Interviewer: How does a helical minibinder grip a surface where greasy side chains lie among charged and polar ones, spread over helices and loops?

Designer: It has to cover the nonpolar patches without stranding a charge away from water or a partner. Our target, a cyclic nucleotide-binding domain-containing protein from Burkholderiaceae, poses that problem. However believable they seem, the structures and binding effects here are computed, not measured.

Interviewer: The target sequence is: MQSHAEVPMTMPLRPFIPLHPVEPTDQPKRTSSRCSSCTLRTVCMPQDMTPADFARVDAMICTTRHVKRGETLFRAGDTFNSIYAVRTGSFKTIVMHRDGDEQITGFQIVGEPLGLDGVHTGHHNGDAVALEDSTVCIIPFGQLEQICREVRPMQHHVYQMMGGEIVRESALMLL

The starting binder is: NKYVKRIAEVLEELKEVEKKIREVVEEYEKVLKEGKMTKKKQEELQDRQEKLQKEKYKLGDELEELVLKVFKELREKRKKQ

Predicted complex (target, then binder):
Amino acid sequence: MQSHAEVPMTMPLRPFIPLHPVEPTDQPKRTSSRCSSCTLRTVCMPQDMTPADFARVDAMICTTRHVKRGETLFRAGDTFNSIYAVRTGSFKTIVMHRDGDEQITGFQIVGEPLGLDGVHTGHHNGDAVALEDSTVCIIPFGQLEQICREVRPMQHHVYQMMGGEIVRESALMLL
Amino acid sequence: NKYVKRIAEVLEELKEVEKKIREVVEEYEKVLKEGKMTKKKQEELQDRQEKLQKEKYKLGDELEELVLKVFKELREKRKKQ
């Protein structure tokens, strides 16, 4: 009575997707194997993408970066070029008030984004500091924007991340 | 701020819709593994998934509008400063 590992032949492409790819052994490109086999795929990517759209997004995300404990990933004033997803470790984000007080604006653990503060203005508003030895996926925003214009689920996912950041910052700050 | 409150609500609604989509996919896979899939059952599951996807897209559009309104308010506050 075992249906074996047959792919469901009629799940519509629009509800693309195995929730848990059981044994996908397609030979991905070097960069696509990072996302296609990454345990954080469900956090970093929308779940309702076609395989072709997923391959485009996967090809865009090409590198990870090590960030040592106490090292700054980006600083206030830096030009915004990329957002990041925490792959391992943890970070804090900090802004400096005019009176010199340091304000923590958030903590980010595995699967959470960094750098969204720069999307609107083109520059980072604060520092991101690793709390422990960490790694992040680098997501170049210019390419992400291009994909978002063509892949509606990706655009919605980006706005979900921004909305989550807004809510988190509101919970940490009095307005 | 009413926009921030609604953003939080929409994010929770999205979590619930995504959970329901996962449940539909899991049910589909379970029925297929058990060898009990019929055309009617498959169409029922596909219809449910499509309705949930439409709901997800509607919430996504609303969330985008809310985020843009928050950014507009922030810009206006900075101009008054």
């Amino acid at each position: 009575m075992q249906s074996h590992a047959e792919v469901p032949m009629t799940m519509p492409l629009r509800p693309f997707i195995p929730l848990h790819p059981v044994e996908p052994t397609d030979q991905p490109k070097r960069t696509s194997s990072r996302c296609s086999s990454c345990t954080l795929r469900t956090v970093c990517m929308p779940q309702d993408m076609t395989p072709a759209d997923f391959a485009r997004v996967d090809a865009m995300i090409c590198t990870t970066r090590h960030v040592k404990r106490g090292e700054t990933l980006f600083r206030a004033g830096d030009t915004f070029n990329s957002i990041y997803a925490v792959r391992t470790g943890s970070f804090k984000t900090i802004v400096m008030h005019r009176d010199g007080d340091e304000q923590i604006t958030g903590f980010q653990i595995v699967g959470e984004p960094l750098g969204l503060d720069g999307v609107h203005t083109g520059h980072h508003n604060g520092d991101a500091v690793a709390l422990e030895d960490s790694t992040v996926c680098i997501i170049p925003f210019g390419q992400l924007e291009q994909i978002c214009r063509e892949v509606r689920p990706m655009q919605h996912h980006v706005y979900q991340m921004m909305g989550g950041e807004i809510v988190r910052e509101s919970a940490l700050m009095l307005l | 701020n009413k926009y921030v409150k609604r953003i939080a609500e929409v994010l929770e609604e999205l979590k619930e819709v995504e959970k329901k989509i996962r449940e539909v996919v899991e049910e589909y896979e379970k029925v297929l593994k058990e060898g009990k899939m019929t055309k009617k059952k498959q169409e029922e599951l596909q219809d449910r998934q499509e309705k949930l996807q439409k709901e997800k897209y509607k919430l996504g559009d609303e969330l985008e509008e809310l985020v843009l309104k928050v950014f507009k308010e922030l810009r206006e506050k900075r101009k008054k400063q």

What does the binder substitution D61K do?

Designer: It is predicted to impair binding severely. Asp61, on the binder's second helix, forms a salt bridge with target Arg152 and a hydrogen bond to target His156. With lysine, no reliable bound arrangement emerges. Placing a positive charge beside that arginine probably turns attraction into repulsion. The starting binder remains our working design, the one each mutant is built on and compared with.

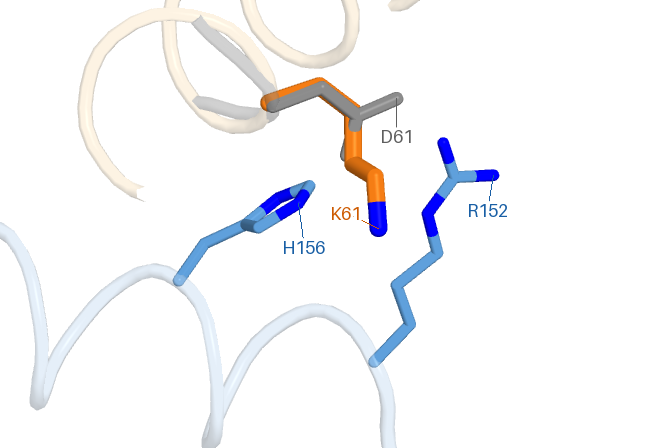
D61K is laid onto the earlier pose by target Arg152 and His156, with the old side chain gray, the new one orange and target residues blue. These views use one predicted model apiece and draw its polar contacts as dashes; the text follows the consensus of the predictions, so the two can differ.

Interviewer: And V67D, further along that helix?

Designer: It is expected to reduce affinity sharply. Binder Val67 rests against target Tyr159 and Ile166, whereas the aspartate mutant cannot be placed with confidence. Burying a carboxylate between a ring and a hydrocarbon likely costs it its water with little in return. Valine stays.

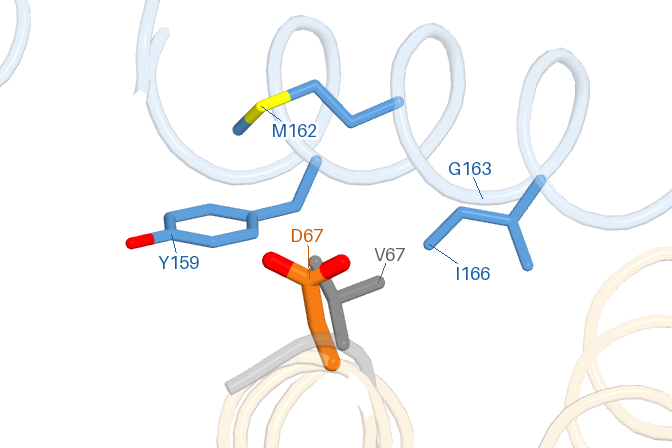
V67D is overlaid on the earlier pose, near target Tyr159, Met162 and Ile166.

Interviewer: What about F71W?

Designer: That is predicted to improve binding greatly. Binder Phe71 lies against target His120 and Met162. Tryptophan keeps both and reaches target Val119, so its larger ring seems to fill this patch better. Elsewhere, binder Gln49 and Lys56 gain packing against target Ile17 and Asp48, respectively. This mutant becomes the working design.

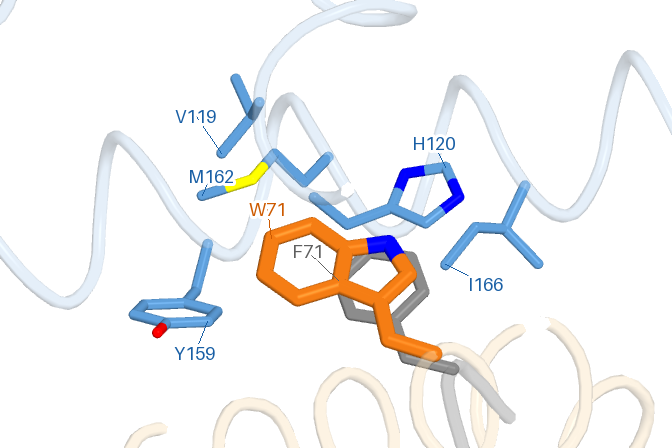
F71W is shown with target Val119, His120 and Met162.

Interviewer: How does V4I+L74R fare?

Designer: The pair is expected to enhance affinity. On the binder's first helix, Val4 touches target Ile166 and Val167, and the longer isoleucine also meets target Ser170. On the second, Leu74 has no lasting partner, while arginine forms a salt bridge with target Glu169.

Either could help, and their effects cannot be separated here. Both are carried forward, although the packing just gained by binder Gln49 and Lys56 disappears, as does a hydrogen bond from binder Gln53 to target Asp48.

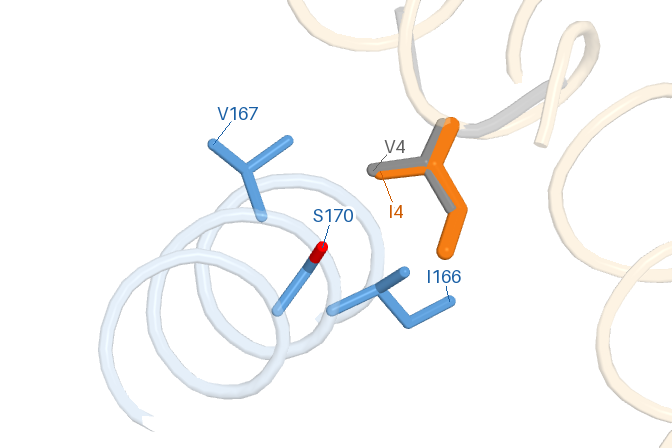
V4I appears beside target Ile166, Val167 and Ser170.

Interviewer: What happens with V25Q?

Designer: Predicted binding is essentially unchanged. Val25, on the binder's first helix, touches Phe16 and Leu19 in a target loop. Glutamine retains only Phe16, and binder Tyr57 parts from target Pro153. The position appears to tolerate a polar group, but the working design keeps valine.

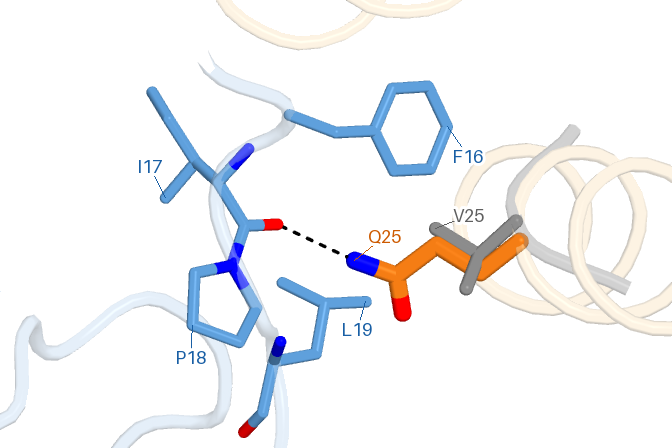
V25Q is shown along the target stretch from Phe16 to Leu19.

Interviewer: And Q49H?

Designer: This one is predicted to impair binding. Gln49, on the binder's second helix, leans on target Phe16, while histidine only grazes target Arg14. Binder Val67 also loses touch with target Met162. Perhaps flexible glutamine settles against the phenyl ring in a way the stiffer histidine cannot. Glutamine is retained.

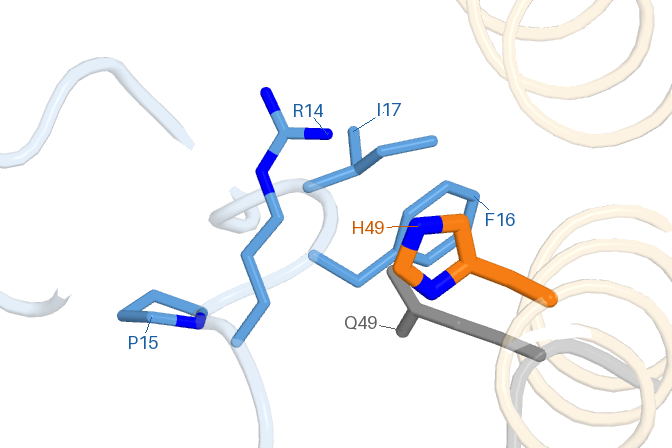
Q49H is drawn with target Arg14, Pro15, Phe16 and Ile17.

Interviewer: What does Q53M do, a helical turn away?

Designer: Affinity is expected to stay about level. Binder Gln53 only brushes target Asp48, and methionine packs against it, while binder Tyr57 loses target Pro153. A nonpolar side chain presumably gains little from a carboxylate. The substitution is not adopted.

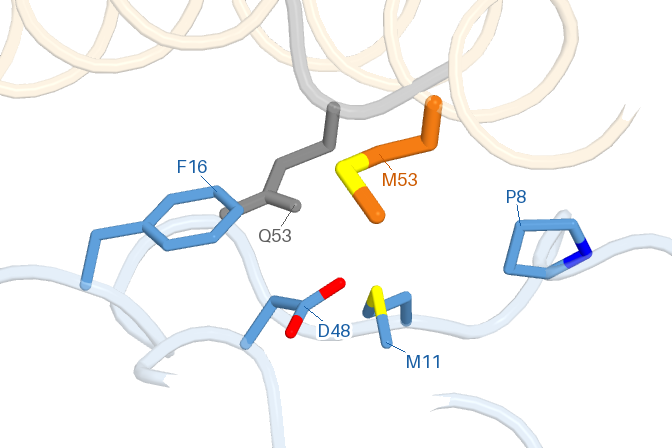
Q53M appears with target Phe16 and Asp48.

Interviewer: How about Q42N?

Designer: It makes no appreciable difference to predicted binding. Binder Gln42 skims target Val7 and Leu13, and the shorter asparagine has no persistent contact. Such glancing touches seem to contribute little. Gln42 stays.

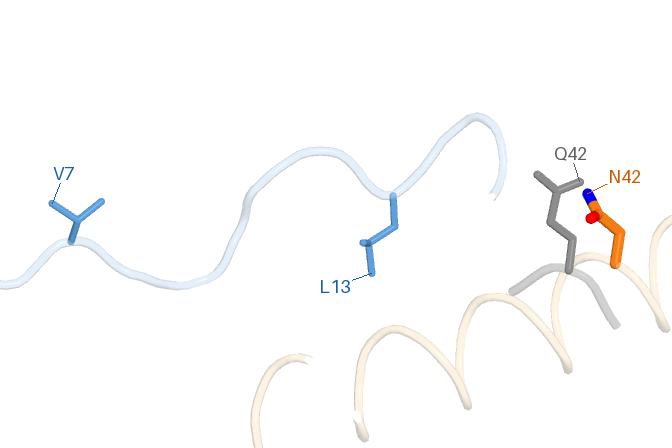
Q42N is shown near target Val7 and Leu13.

Interviewer: And D47N?

Designer: Expected affinity hardly moves. Neither aspartate nor asparagine at binder position 47 engages the target steadily, so removing this charge apparently breaks nothing of value. The working design stands.

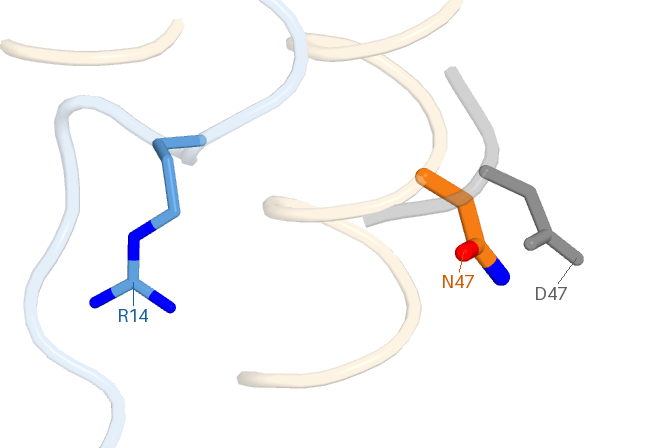
D47N is drawn with target Arg14.

Interviewer: What comes of L45F?

Designer: Binding is predicted to be much the same. Binder Leu45 lightly touches target Phe16, and phenylalanine just as lightly touches target Ile17. The binder shifts, its Glu18 gaining a hydrogen bond to target Gln160 and its Ile21 meeting target Phe16 and Gln47, while its Val67 leaves target Met162. New contacts need not add up to a benefit, and leucine remains.

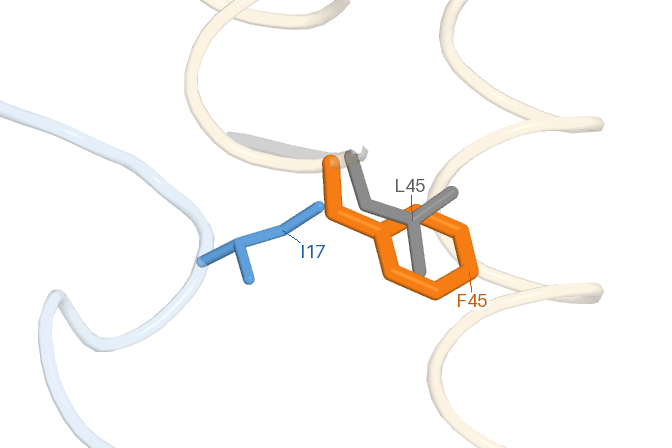
L45F is shown by target Ile17, with the old binder laid onto the new pose.

Interviewer: Back on the first helix, what about I7F?

Designer: It is expected to reduce affinity drastically. Binder Ile7 fits against Gly163, Ile166 and Val167 on a target helix, and the mutant has no trustworthy docked position. Glycine lets a neighbouring helix come very close, so the likely trouble is a rigid ring too bulky for the space. Isoleucine is kept.

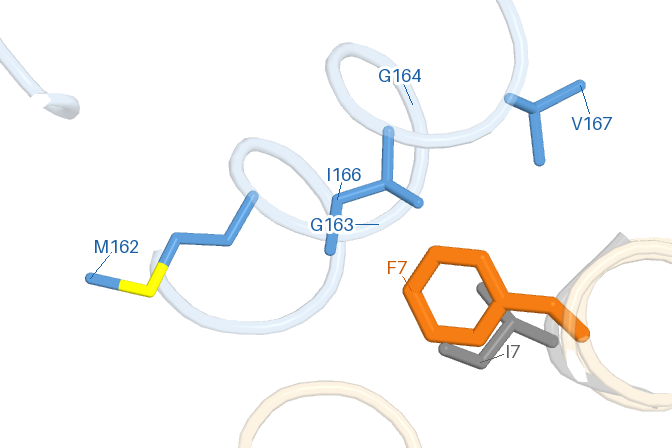
I7F appears with target Gly163, Ile166 and Val167.

Interviewer: And E43S?

Designer: The predicted effect on binding is negligible. Binder position 43 makes no sustained contact as glutamate or serine, which probably explains its tolerance. Binder Val67 loses target Met162, without evident cost. Glu43 stays.

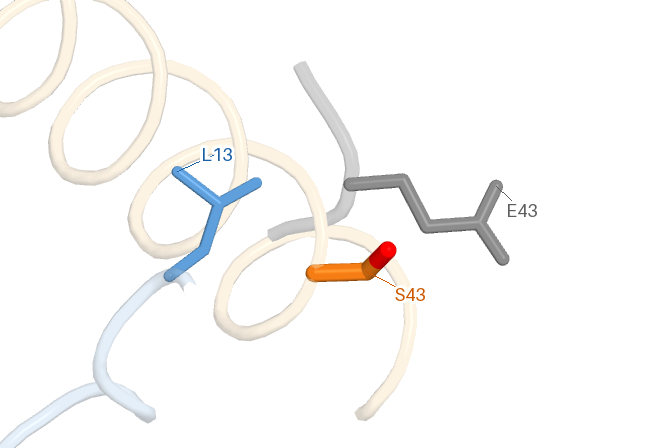
E43S is drawn with target Leu13.

Interviewer: How does Y57E turn out?

Designer: Affinity is expected to hold roughly steady. Binder Tyr57 lies across target Arg152, Pro153 and His156, whereas glutamate scarcely reaches His156. The contacts do not explain why losing that packing costs so little. The working design keeps tyrosine.

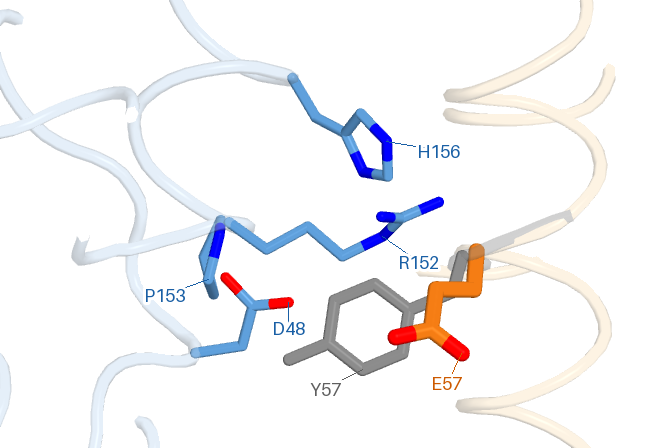
Y57E is shown with target Arg152, Pro153 and His156.

Interviewer: What about Y28F?

Designer: Predicted binding is about the same. Either ring at binder position 28 rests on target Phe16, suggesting that the hydroxyl is dispensable. The substitution is not carried forward.

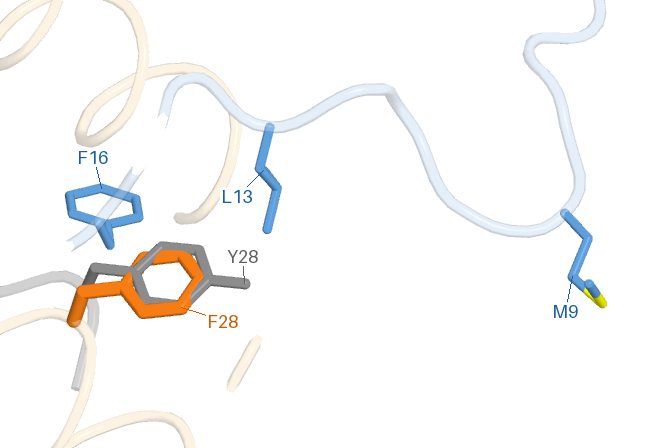
Y28F appears with target Met9, Leu13 and Phe16.

Interviewer: And V25L+R74F?

Designer: Together they are predicted to impair binding. Binder Val25 touches target Phe16 and Leu19, but leucine keeps only Leu19. Binder Arg74 gives up its salt bridge to target Glu169, phenylalanine finds no stable partner, and the binder shifts. Since position 25 tolerates glutamine, the lost charge pair is the likelier cause, though neither substitution is seen alone. Both are dropped.

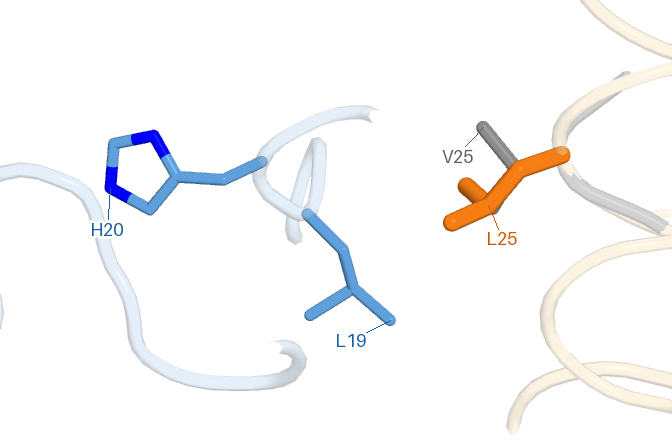
V25L is shown by target Leu19 and His20, with the old binder laid onto the new pose.

Interviewer: What does E64V do?

Designer: It is expected to enhance affinity. Binder Glu64 hydrogen-bonds to target Gln155 and lies against target Tyr159, and valine packs against both. A compact nonpolar group may suit the tyrosine's surroundings better than a charge does.

The binder also repositions, which may contribute. Its Gln53 hydrogen-bonds to target Asp48, its Asp61 adds a backbone hydrogen bond with target His156, and its Arg74 meets target His120, while its Val67 leaves target Met162. Val64 joins the working design.

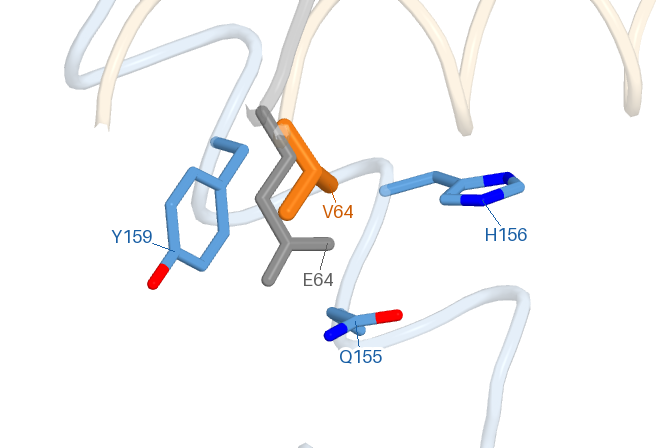
E64V is drawn with target Gln155, His156 and Tyr159.

Interviewer: How about K39R+L63Y?

Designer: That combination is predicted to impair binding heavily. Binder Lys39 has no regular contact, and arginine merely brushes target Glu6, Val7 and Pro8. Binder Leu63 sits against target Tyr159 and Gln160. Tyrosine keeps those, reaches target Gly163, and hydrogen-bonds to the target backbone at Gln160 and Gly164.

However, binder Ile7 loses target Ile166, and binder Asp61 loses its backbone hydrogen bond with target His156. The larger ring may disturb the close fit between helices, but the blame cannot be assigned to it alone. Neither substitution is kept.

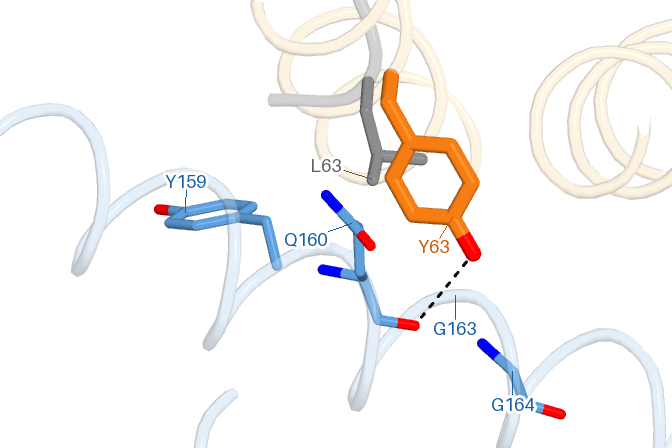
L63Y appears with target Tyr159, Gln160, Gly163 and Gly164.

Interviewer: And V24A?

Designer: No real change in affinity is expected. Binder Val24 presses on target Phe16, which alanine hardly reaches. Binder Ile21 picks up target Leu19, possibly compensating. Valine stays.

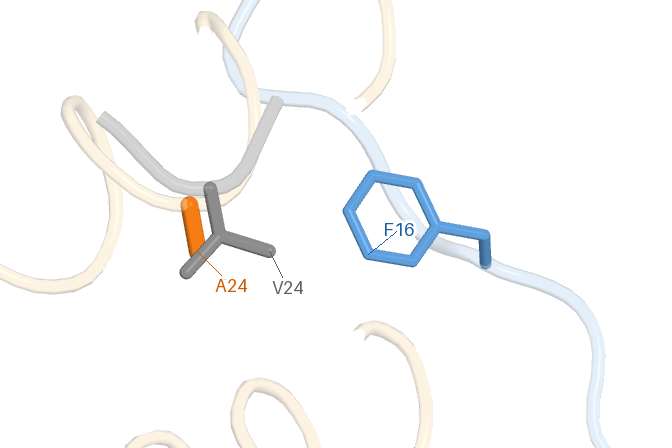
V24A is shown beside target Phe16.

Interviewer: Which design comes out best overall?

Designer: The one carrying V4I+E64V+F71W+L74R. It is predicted to bind far better than the start, and its interface is modelled with confidence.

Its sequence is: NKYIKRIAEVLEELKEVEKKIREVVEEYEKVLKEGKMTKKKQEELQDRQEKLQKEKYKLGDELVELVLKVWKERREKRKKQ

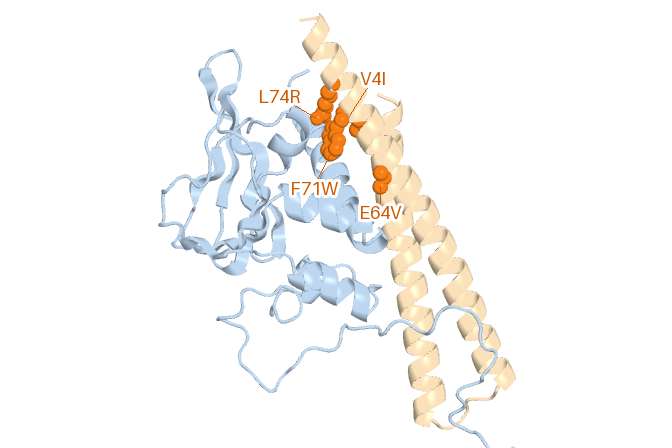
The final complex shows the target in pale blue and the binder in pale orange, with side chains that differ from the start as orange spheres.

Interviewer: So what does this target want from a binder?

Designer: The predictions favor a closely fitted nonpolar face against the target helix bearing Tyr159, Gly163, Ile166 and Val167. The binder supplies it with aliphatic side chains: Ile4, Ile7, Leu63, Val64 and Val67. A large ring is favored at binder position 71, where tryptophan spans target Val119, His120, Tyr159 and Met162.

Around that face, they favor complementary charges: binder Asp61 opposite target Arg152 and, on the evidence of paired substitutions only, binder Arg74 opposite target Glu169. By target Phe16, binder position 49 prefers glutamine to histidine, while the substitutions at binder positions 24, 25, 28 and 45 make little difference.

They argue against a positive charge at binder position 61, a carboxylate at 67, and a bulky ring at 7 or, less certainly, at 63. Extra bulk seems to pay only where the target has room for it.